Mutating a minibinder against the chemotaxis protein CheW

The target is CheW from a Gammaproteobacteria bacterium, an adaptor that couples chemoreceptors to the kinase CheA. The site combines an extended segment near its N-terminus, a short helix, and a largely nonpolar patch of strands and loops bordered by acidic residues.

Target sequence: MTERVTEIYSLLVPLVDARLIIPRGCVAEVIGFQAPSEMTGAPPWYIGTVPWNGKAVPLVSFEGACGQMIPPASGRSRIVILHCLGTRIEGGNFAIVSQGFPQLVRVSSDVLRPDNSRVFEERAPVICQVRMVNETPLVPDLERLEEMIADETTITG

Starting binder, 65 residues: RFADFFRALENIKSPNPEEFISEAIDFLFEILSEAAEEGEDEEEIDRIAYRLLKAIFRKYRRLRQ

Predicted complex (target, then binder):
């Protein structure tokens, strides 16, 4: 008997002017927004750390990492905890701020196509834009984000 | 698995970026099906999917330049 994977579950993570699409297995948890512990000398997109699962998890603004205006937190804001794909972040997790609760979607081969309507800067942590029914979410470069975070994390402790 | 995928990806000989992406995505889901048959859980399957998608879209972008 052959087991076929024809779709994967993903989360649509709302931002101010875009949505990210991330496979569900890459997301550890979605929690309510809480003010992070700030880091002295970090760039604005590296907002700080938040407590999760007994550890301090880096929290970043995806918009800020792309060089855009960092949205202010609101009552709709959430924190999306992600599993690291690499090993450079101690503890194996980092987080991004969302502007609403992520929605679960199914992604099949029929809808997994690039959309070329937007051009992204070379260093932006975006792999591509993909086409879904009536929206075109961004696939974030999670590995690039992890490297950006690791480069800014102070080890002088 | 990744080495085999990357070799297969390089063997897609379409000069057309749109034909390349179609072939590559179909092959991606074949790889995910193999992982499921081998008993990999959702976290591992999704991690595989993400990494393969990244490789596919990077090659797609190069083909469109």
């Amino acid at each position: 008997m052959t087991e076929r994977v024809t779709e994967i579950y993903s989360l649509l993570v709302p931002l101010v002017d875009a949505r990210l699409i991330i496979p569900r297995g890459c997301v550890a948890e979605v929690i309510g927004f809480q003010a992070p512990s700030e880091m002295t000398g970090a760039p604005p997109w590296y907002i700080g750390t938040v407590p999760w699962n007994g550890k301090a998890v880096p929290l970043v603004s995806f918009e800020g990492a792309c060089g855009q205006m960092i949205p202010p937190a609101s009552g709709r804001s959430r924190i999306v905890i992600l599993h690291c794909l690499g090993t450079r972040i101690e503890g194996g997790n980092f987080a991004i701020v969302s502007q609403g609760f992520p929605q679960l979607v199914r992604v099949s081969s029929d809808v997994l196509r690039p959309d070329n309507s937007r051009v992204f800067e070379e260093r932006a942590p975006v792999i591509c834009q993909v086409r879904m029914v009536n929206e075109t979410p961004l696939v974030p470069d999670l590995e690039r984000l992890e490297e950006m975070i690791a480069d800014e994390t102070t080890i002088t402790g | 698995r990744f080495a085999d995928f990357f070799r297969a990806l390089e063997n897609i000989k379409s000069p057309n970026p749109e034909e390349f992406i179609s072939e590559a995505i179909d092959f991606l889901f074949e790889i995910l099906s193999e992982a499921a048959e081998e008993g990999e859980d959702e976290e591992e399957i999704d991690r595989i999917a993400y990494r393969l998608l990244k490789a596919i879209f990077r090659k797609y972008r190069r083909l469109r330049q």

All structures and binding outcomes described here come from computation, not from measurement.

The binder meets CheW with its second and third helices. On helix 2, F29 lies against CheW V5, T6, E7, S108 and S109. On helix 3, Y50, L53 and F57 cover the nonpolar patch, while R51, K54 and R58 pair with the acidic border formed by CheW D141 and E143. Each step mutates the working design, meaning the best binder so far, and is judged against it.

1. I25R/K54H/Y60I makes the binder much less likely to bind, by the model. In the starting binder, I25 rests on CheW S109, K54 forms salt bridges with CheW D141 and E143, and Y60 touches CheW P114 and hydrogen-bonds to N116. The variant cannot be placed reliably, so its contacts are unknown. A shorter, mostly uncharged histidine would plausibly lose the salt bridges, but any of the three mutations could be responsible. The starting design is retained.

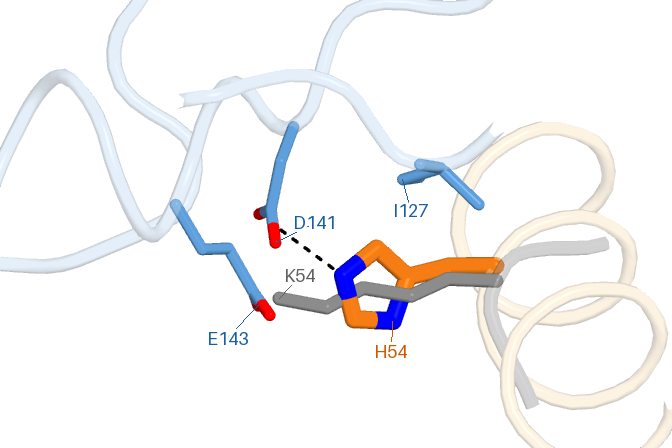
K54H beside CheW I127, D141 and E143, with the old side chain in gray, the new one in orange and target residues in blue. Only one of the repeated predictions is pictured each time, with dashes for its possible hydrogen bonds; the discussion ignores those that don't recur across predictions.

2. D26S is predicted to be neutral. The aspartate on helix 2 only grazes CheW S109, and serine makes no lasting contact, so there appears to be little to lose. The mutation is not kept.

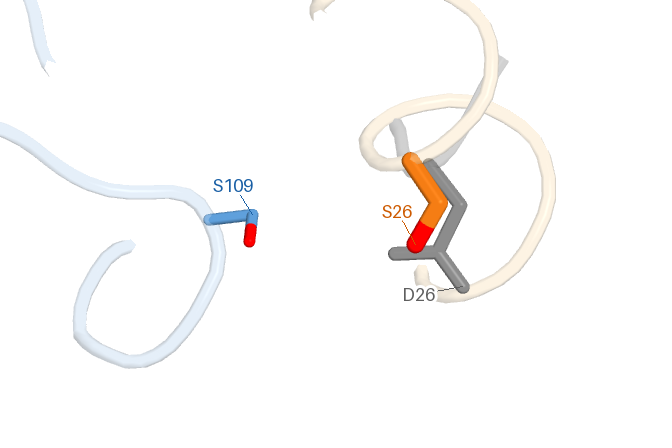
D26S near CheW S109.

3. With F29Y/L32Q, the modelled interaction gets weaker. Both original helix 2 side chains pack against CheW V5, and both replacements leave it for I8. The tyrosine also hydrogen-bonds to the backbone of CheW V107. The added polarity may suit this stretch less well than a hydrophobic pair does, even with a new hydrogen bond, though the two effects cannot be separated. The binder keeps F29 and L32.

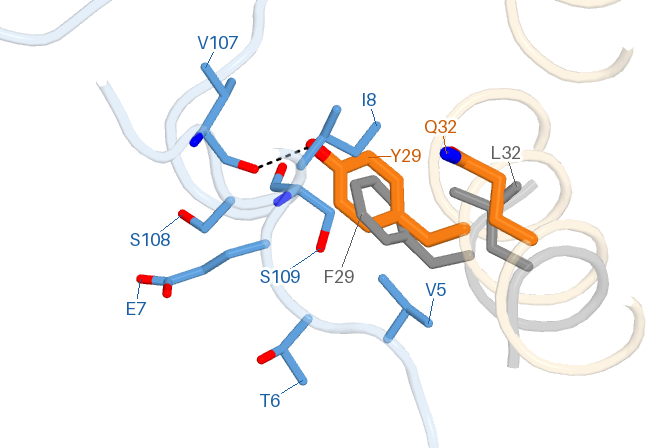
F29Y/L32Q with CheW V5 to I8 and V107 to S109.

4. A36M leaves the modelled interaction about as strong as before. Methionine reaches from helix 2 to CheW E3 and V5, which alanine scarcely meets. Elsewhere, binder E37 gains contact with CheW T2, while binder R51 loses its salt bridge to CheW E143. The gains and the loss may cancel, or may all matter little. The working design is unchanged.

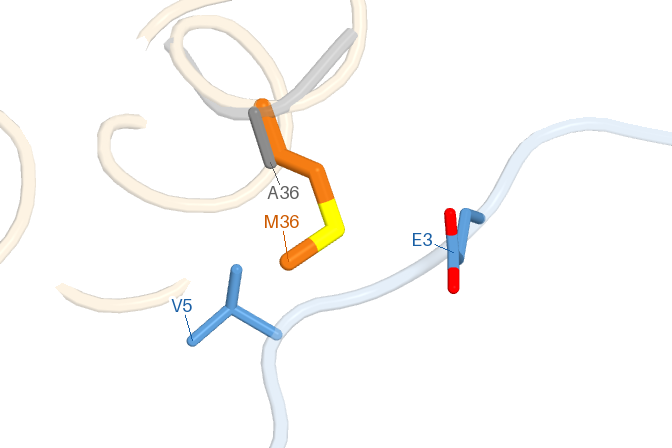
A36M beside CheW E3 and V5.

5. The calculation neither favors nor disfavors S33V/A36K/L53F. Valine gives up the serine's hydrogen bond to the CheW V5 backbone and touches T6, while the lysine only brushes CheW I8. On helix 3, phenylalanine reaches CheW C128 and V139, whereas leucine lies on CheW L112. Binder F29 and L32 also lose their hold on CheW V5. Contacts are rearranged with no net benefit, and the set is left behind.

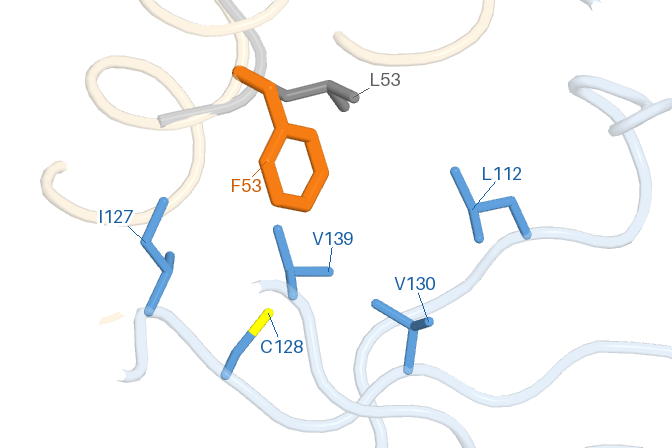
L53F among CheW L112, I127, C128, V130 and V139.

6. S33L/E37R is predicted to be deleterious. Leucine still touches CheW R4 but lacks the hydrogen bond to the V5 backbone, and binder F29 and L32 again move off CheW V5. Similar losses are tolerated in step 5, which points suspicion at the new arginine: it replaces a barely engaged glutamate and puts positive charge near CheW R4. Repulsion is a reasonable inference, although the leucine may contribute. Both are discarded.

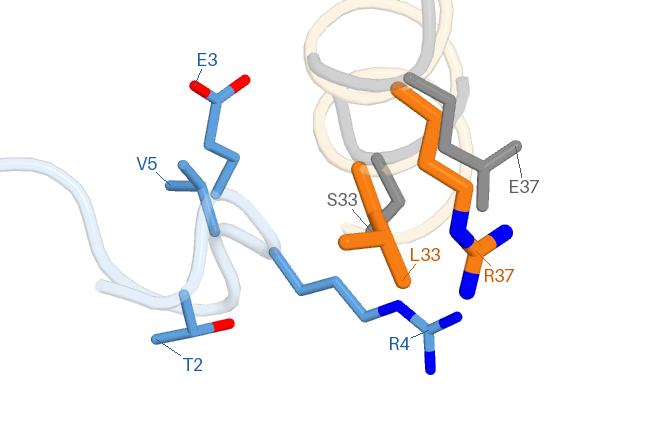
S33L/E37R with CheW T2, E3, R4 and V5.

7. The R47K/Y50H variant is predicted to bind more tightly. On helix 3, lysine preserves the arginine's packing against CheW L85 and adds a hydrogen bond to the C84 backbone. Histidine gives up the tyrosine's contacts with CheW P23, I127 and P140, but retains L85 and L142, including the L142 backbone hydrogen bond, and adds D141. Nearby, binder E43, L53 and K54 gain packing against CheW H83, V139 and D141, respectively. A smaller ring may let the helix settle more closely, but the credit belongs to the pair. Both enter the working design.

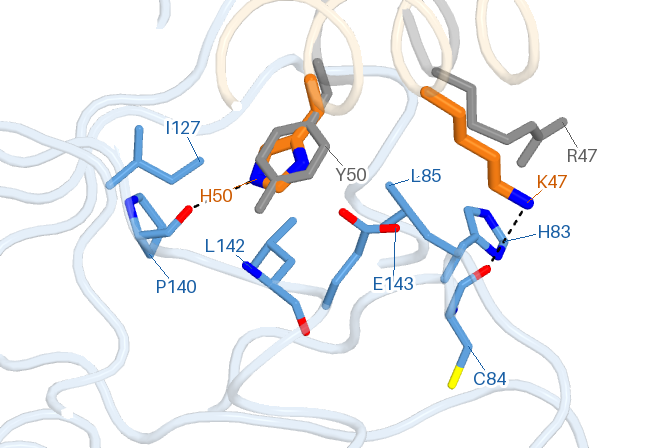
R47K/Y50H with CheW H83, C84, L85, I127, P140, L142 and E143.

8. A36V/E37A makes no appreciable difference to predicted binding. Valine packs against CheW V5, while removing the glutamate costs a contact with CheW T2. A hydrogen bond that binder D26 makes to CheW S109 in the working design also disappears. This end of helix 2 seems tolerant of small nonpolar residues, but neither mutation is adopted.

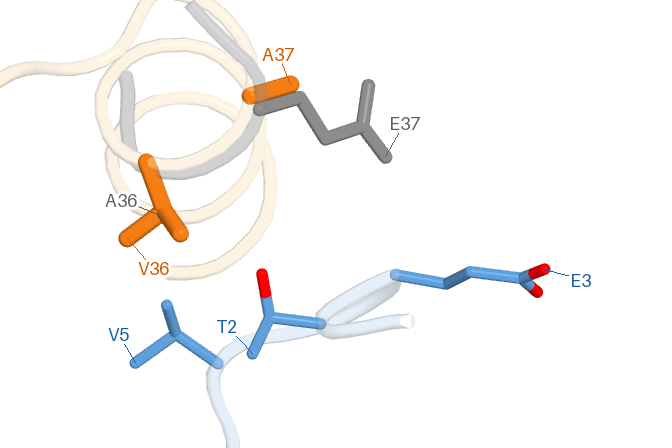
A36V/E37A near CheW T2, E3 and V5.

9. With E30D, the binder is about equally likely to bind, by the model. The glutamate on helix 2 has no stable partner, whereas aspartate forms a salt bridge with CheW R4. An ion pair on a terminal loop may barely repay the cost of displacing water and restraining the side chains. The binder keeps E30.

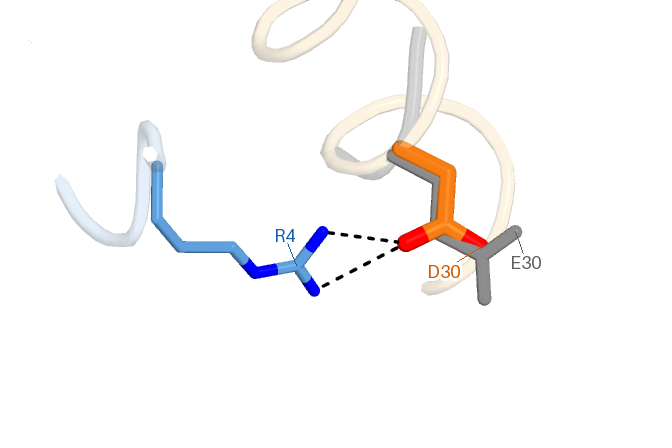
E30D and CheW R4.

10. I21F is favored by the calculation. Isoleucine at this helix 2 position touches CheW P114, and phenylalanine extends that contact to R113. An aromatic ring offers a broad face to proline and to the nonpolar part of arginine, so fuller coverage of this loop probably explains the gain. The mutation is made alone and can take the credit. It joins R47K/Y50H in the working design.

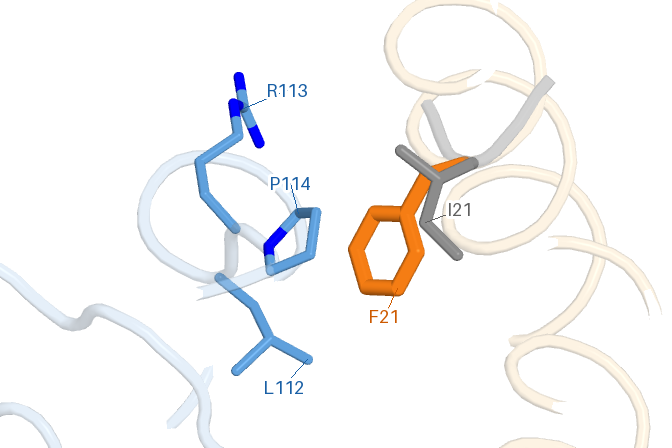
I21F beside CheW L112, R113 and P114.

11. The modelled interaction gets much weaker with F29P/K54R/F57W. Proline retains only CheW S109 from the broad surface that binder F29 covers. Arginine preserves the lysine's salt bridges, and tryptophan trades contact with CheW V130 for a hydrogen bond to the I127 backbone. Binder R51 and R61 lose polar links to CheW E143 and I127, respectively. Proline is the likeliest cause, since it removes packing and tends to disrupt a helix, but it is not tested alone. All three are rejected.

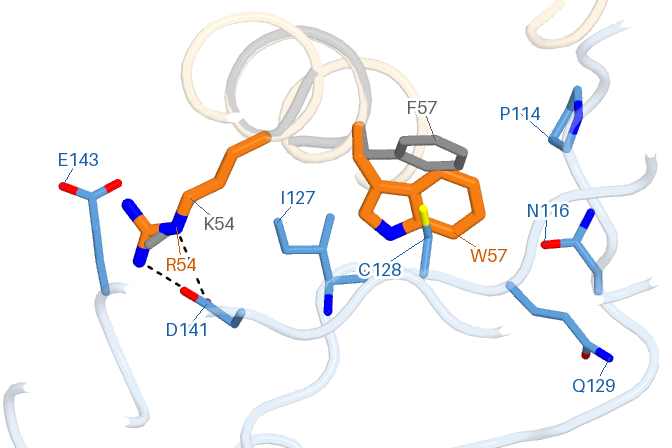
K54R/F57W with CheW P114, N116, I127, C128, Q129, D141 and E143.

12. R51I/L53F/F57M is predicted to be beneficial. Isoleucine surrenders the arginine's salt bridge to CheW E143 and its hydrogen bond to the L85 backbone. Phenylalanine spreads across CheW I127, C128 and V139, where leucine reaches only V139. Methionine keeps CheW I127 and C128 but releases P114 and V130, and binder F21 gains CheW L112. Moving the aromatic ring one turn along helix 3 may fit the nonpolar strands well enough to outweigh the polar losses. L53F also appears in the neutral step 5, so any benefit from it may depend on its neighbors. All three mutations are carried forward.

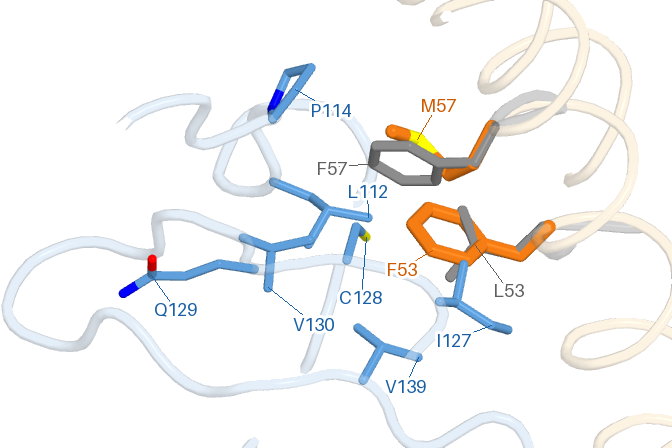
L53F/F57M among CheW L112, P114, I127 to V130 and V139.

13. D26S/E30D has essentially no effect on the modelled interaction. Serine loses the hydrogen bond to CheW S109, and the new aspartate pairs with CheW R4. Each mutation is also neutral alone, in steps 2 and 9, which suggests that neither contact counts for much. The working design stands.

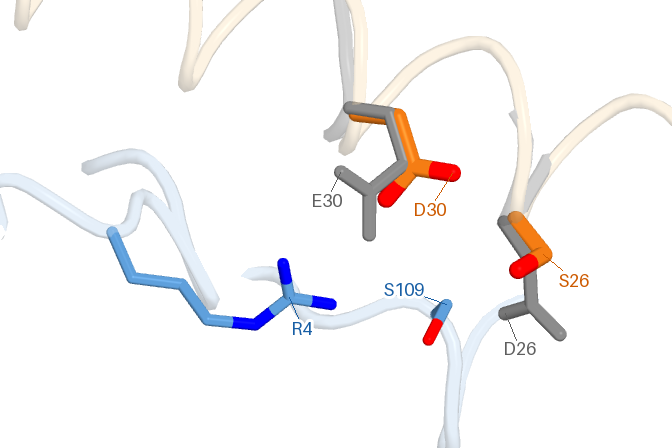
D26S/E30D with CheW S109 and R4.

14. The calculation is indifferent to D26S/E37A. The hydrogen bond to CheW S109 is again lost, and alanine, like the glutamate it replaces, only skims the target's N-terminal segment. Both acidic side chains appear dispensable, but removing them brings no advantage and they stay.

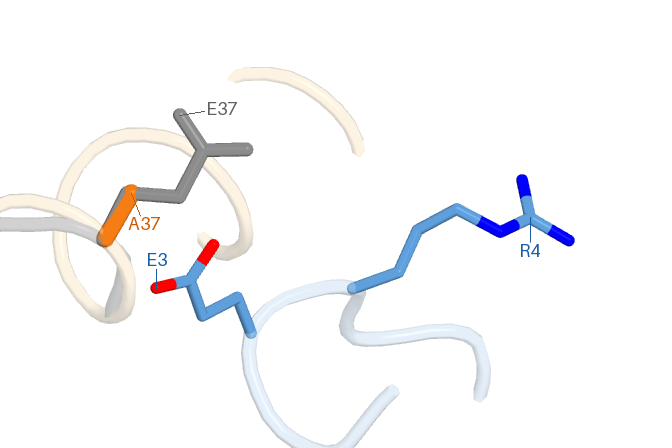
E37A near CheW E3 and R4.

15. The E18I/I51L variant is predicted to bind far more weakly. Beforehand, binder E18 makes only glancing contact with CheW P114 and N116, as binder I51 does with CheW L85 and E143. Afterward, the model finds no dependable binding arrangement. Such marginal contacts do not explain so large a loss. The pair is dropped.

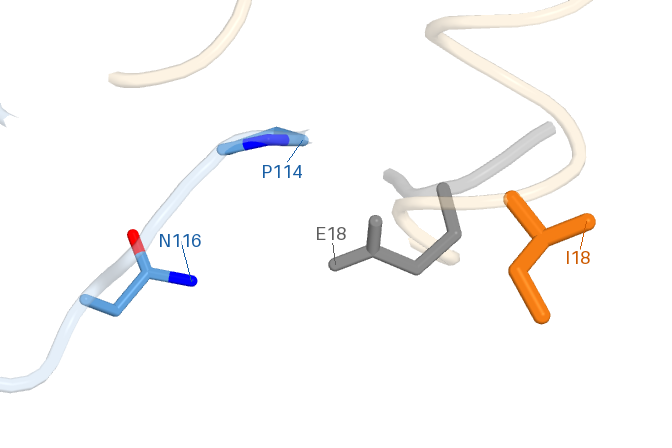
E18I near CheW P114 and N116, with the variant overlaid on the working design's pose.

16. E18Y/E42R/R64K is strongly disfavored by the calculation. In the working design, E42 on helix 3 forms a salt bridge with CheW R24 and touches G25, binder R64 rests on CheW N116, and binder E18 sits at the margin. The variant's position on the target is uncertain. Reversing the charge opposite CheW R24 could be repulsive, but this step shares the loss of binder E18 with step 15, so that may matter too. None of the three is kept.

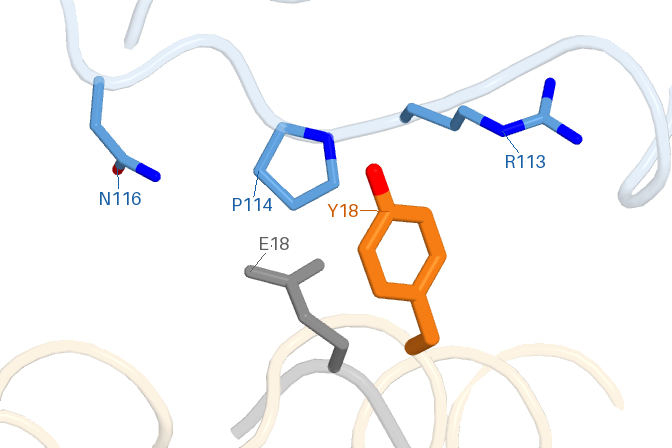
E18Y near CheW R113, P114 and N116, with the variant overlaid on the working design's pose.

17. F20L/F27L/A36V is predicted to be neutral. Binder positions 20 and 27 make no persistent contact with the target as either phenylalanine or leucine. Valine adds packing against CheW E3 and V5, while binder D26 loses its hydrogen bond to CheW S109. Once more, extra contact from binder position 36 brings no evident gain, and the working design is unchanged.

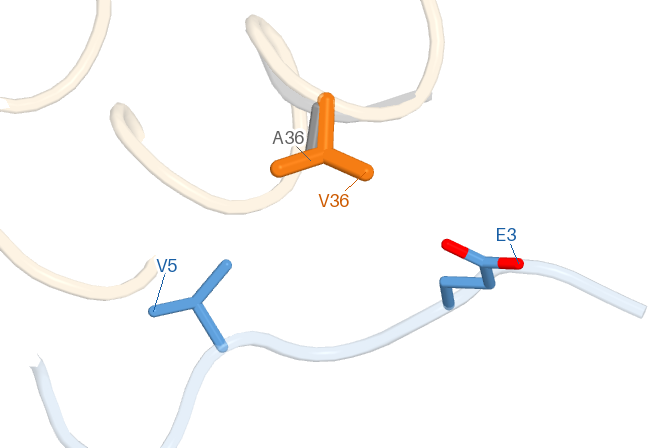
A36V beside CheW E3 and V5.

The best design overall comes from step 12 and carries I21F/R47K/Y50H/R51I/L53F/F57M. It is much more likely to bind than the starting design, by the model, and its interface is predicted with confidence.

Final sequence: RFADFFRALENIKSPNPEEFFSEAIDFLFEILSEAAEEGEDEEEIDKIAHILFKAIMRKYRRLRQ

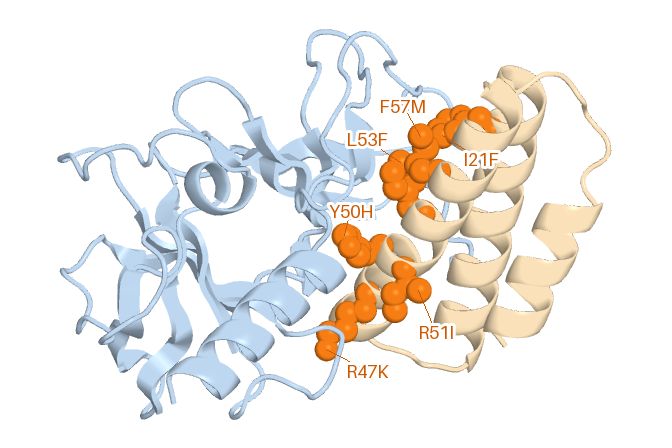
The final complex, with CheW in pale blue, the binder in pale orange and the side chains that differ from the start as orange spheres.

Against CheW, the predictions favor a binder with well-placed hydrophobic side chains on both helices. On helix 2, they favor phenylalanine at position 21, against CheW L112 to P114, and the nonpolar pair F29 and L32, against CheW V5. On helix 3, they favor F53 and M57 over the strand bearing CheW I127 and C128, a combination supported only together with binder I51.

Around this packing, the favored design places K47 and H50 where they can hydrogen-bond to the target backbone at C84 and L142. It also keeps complementary charges, with binder K54 facing CheW D141 and E143, and binder E42 facing CheW R24, though neither is tested in isolation. The contacts available to binder positions 26, 30 and 36 appear to add little.

The predictions argue against proline at binder position 29, a more polar pair at 29 and 32, and positive charge at 37 or 42, near the target's arginines. They also counsel caution in replacing binder E18 or removing the charge at position 54. Each of these warnings is inferred from mutations made in combination.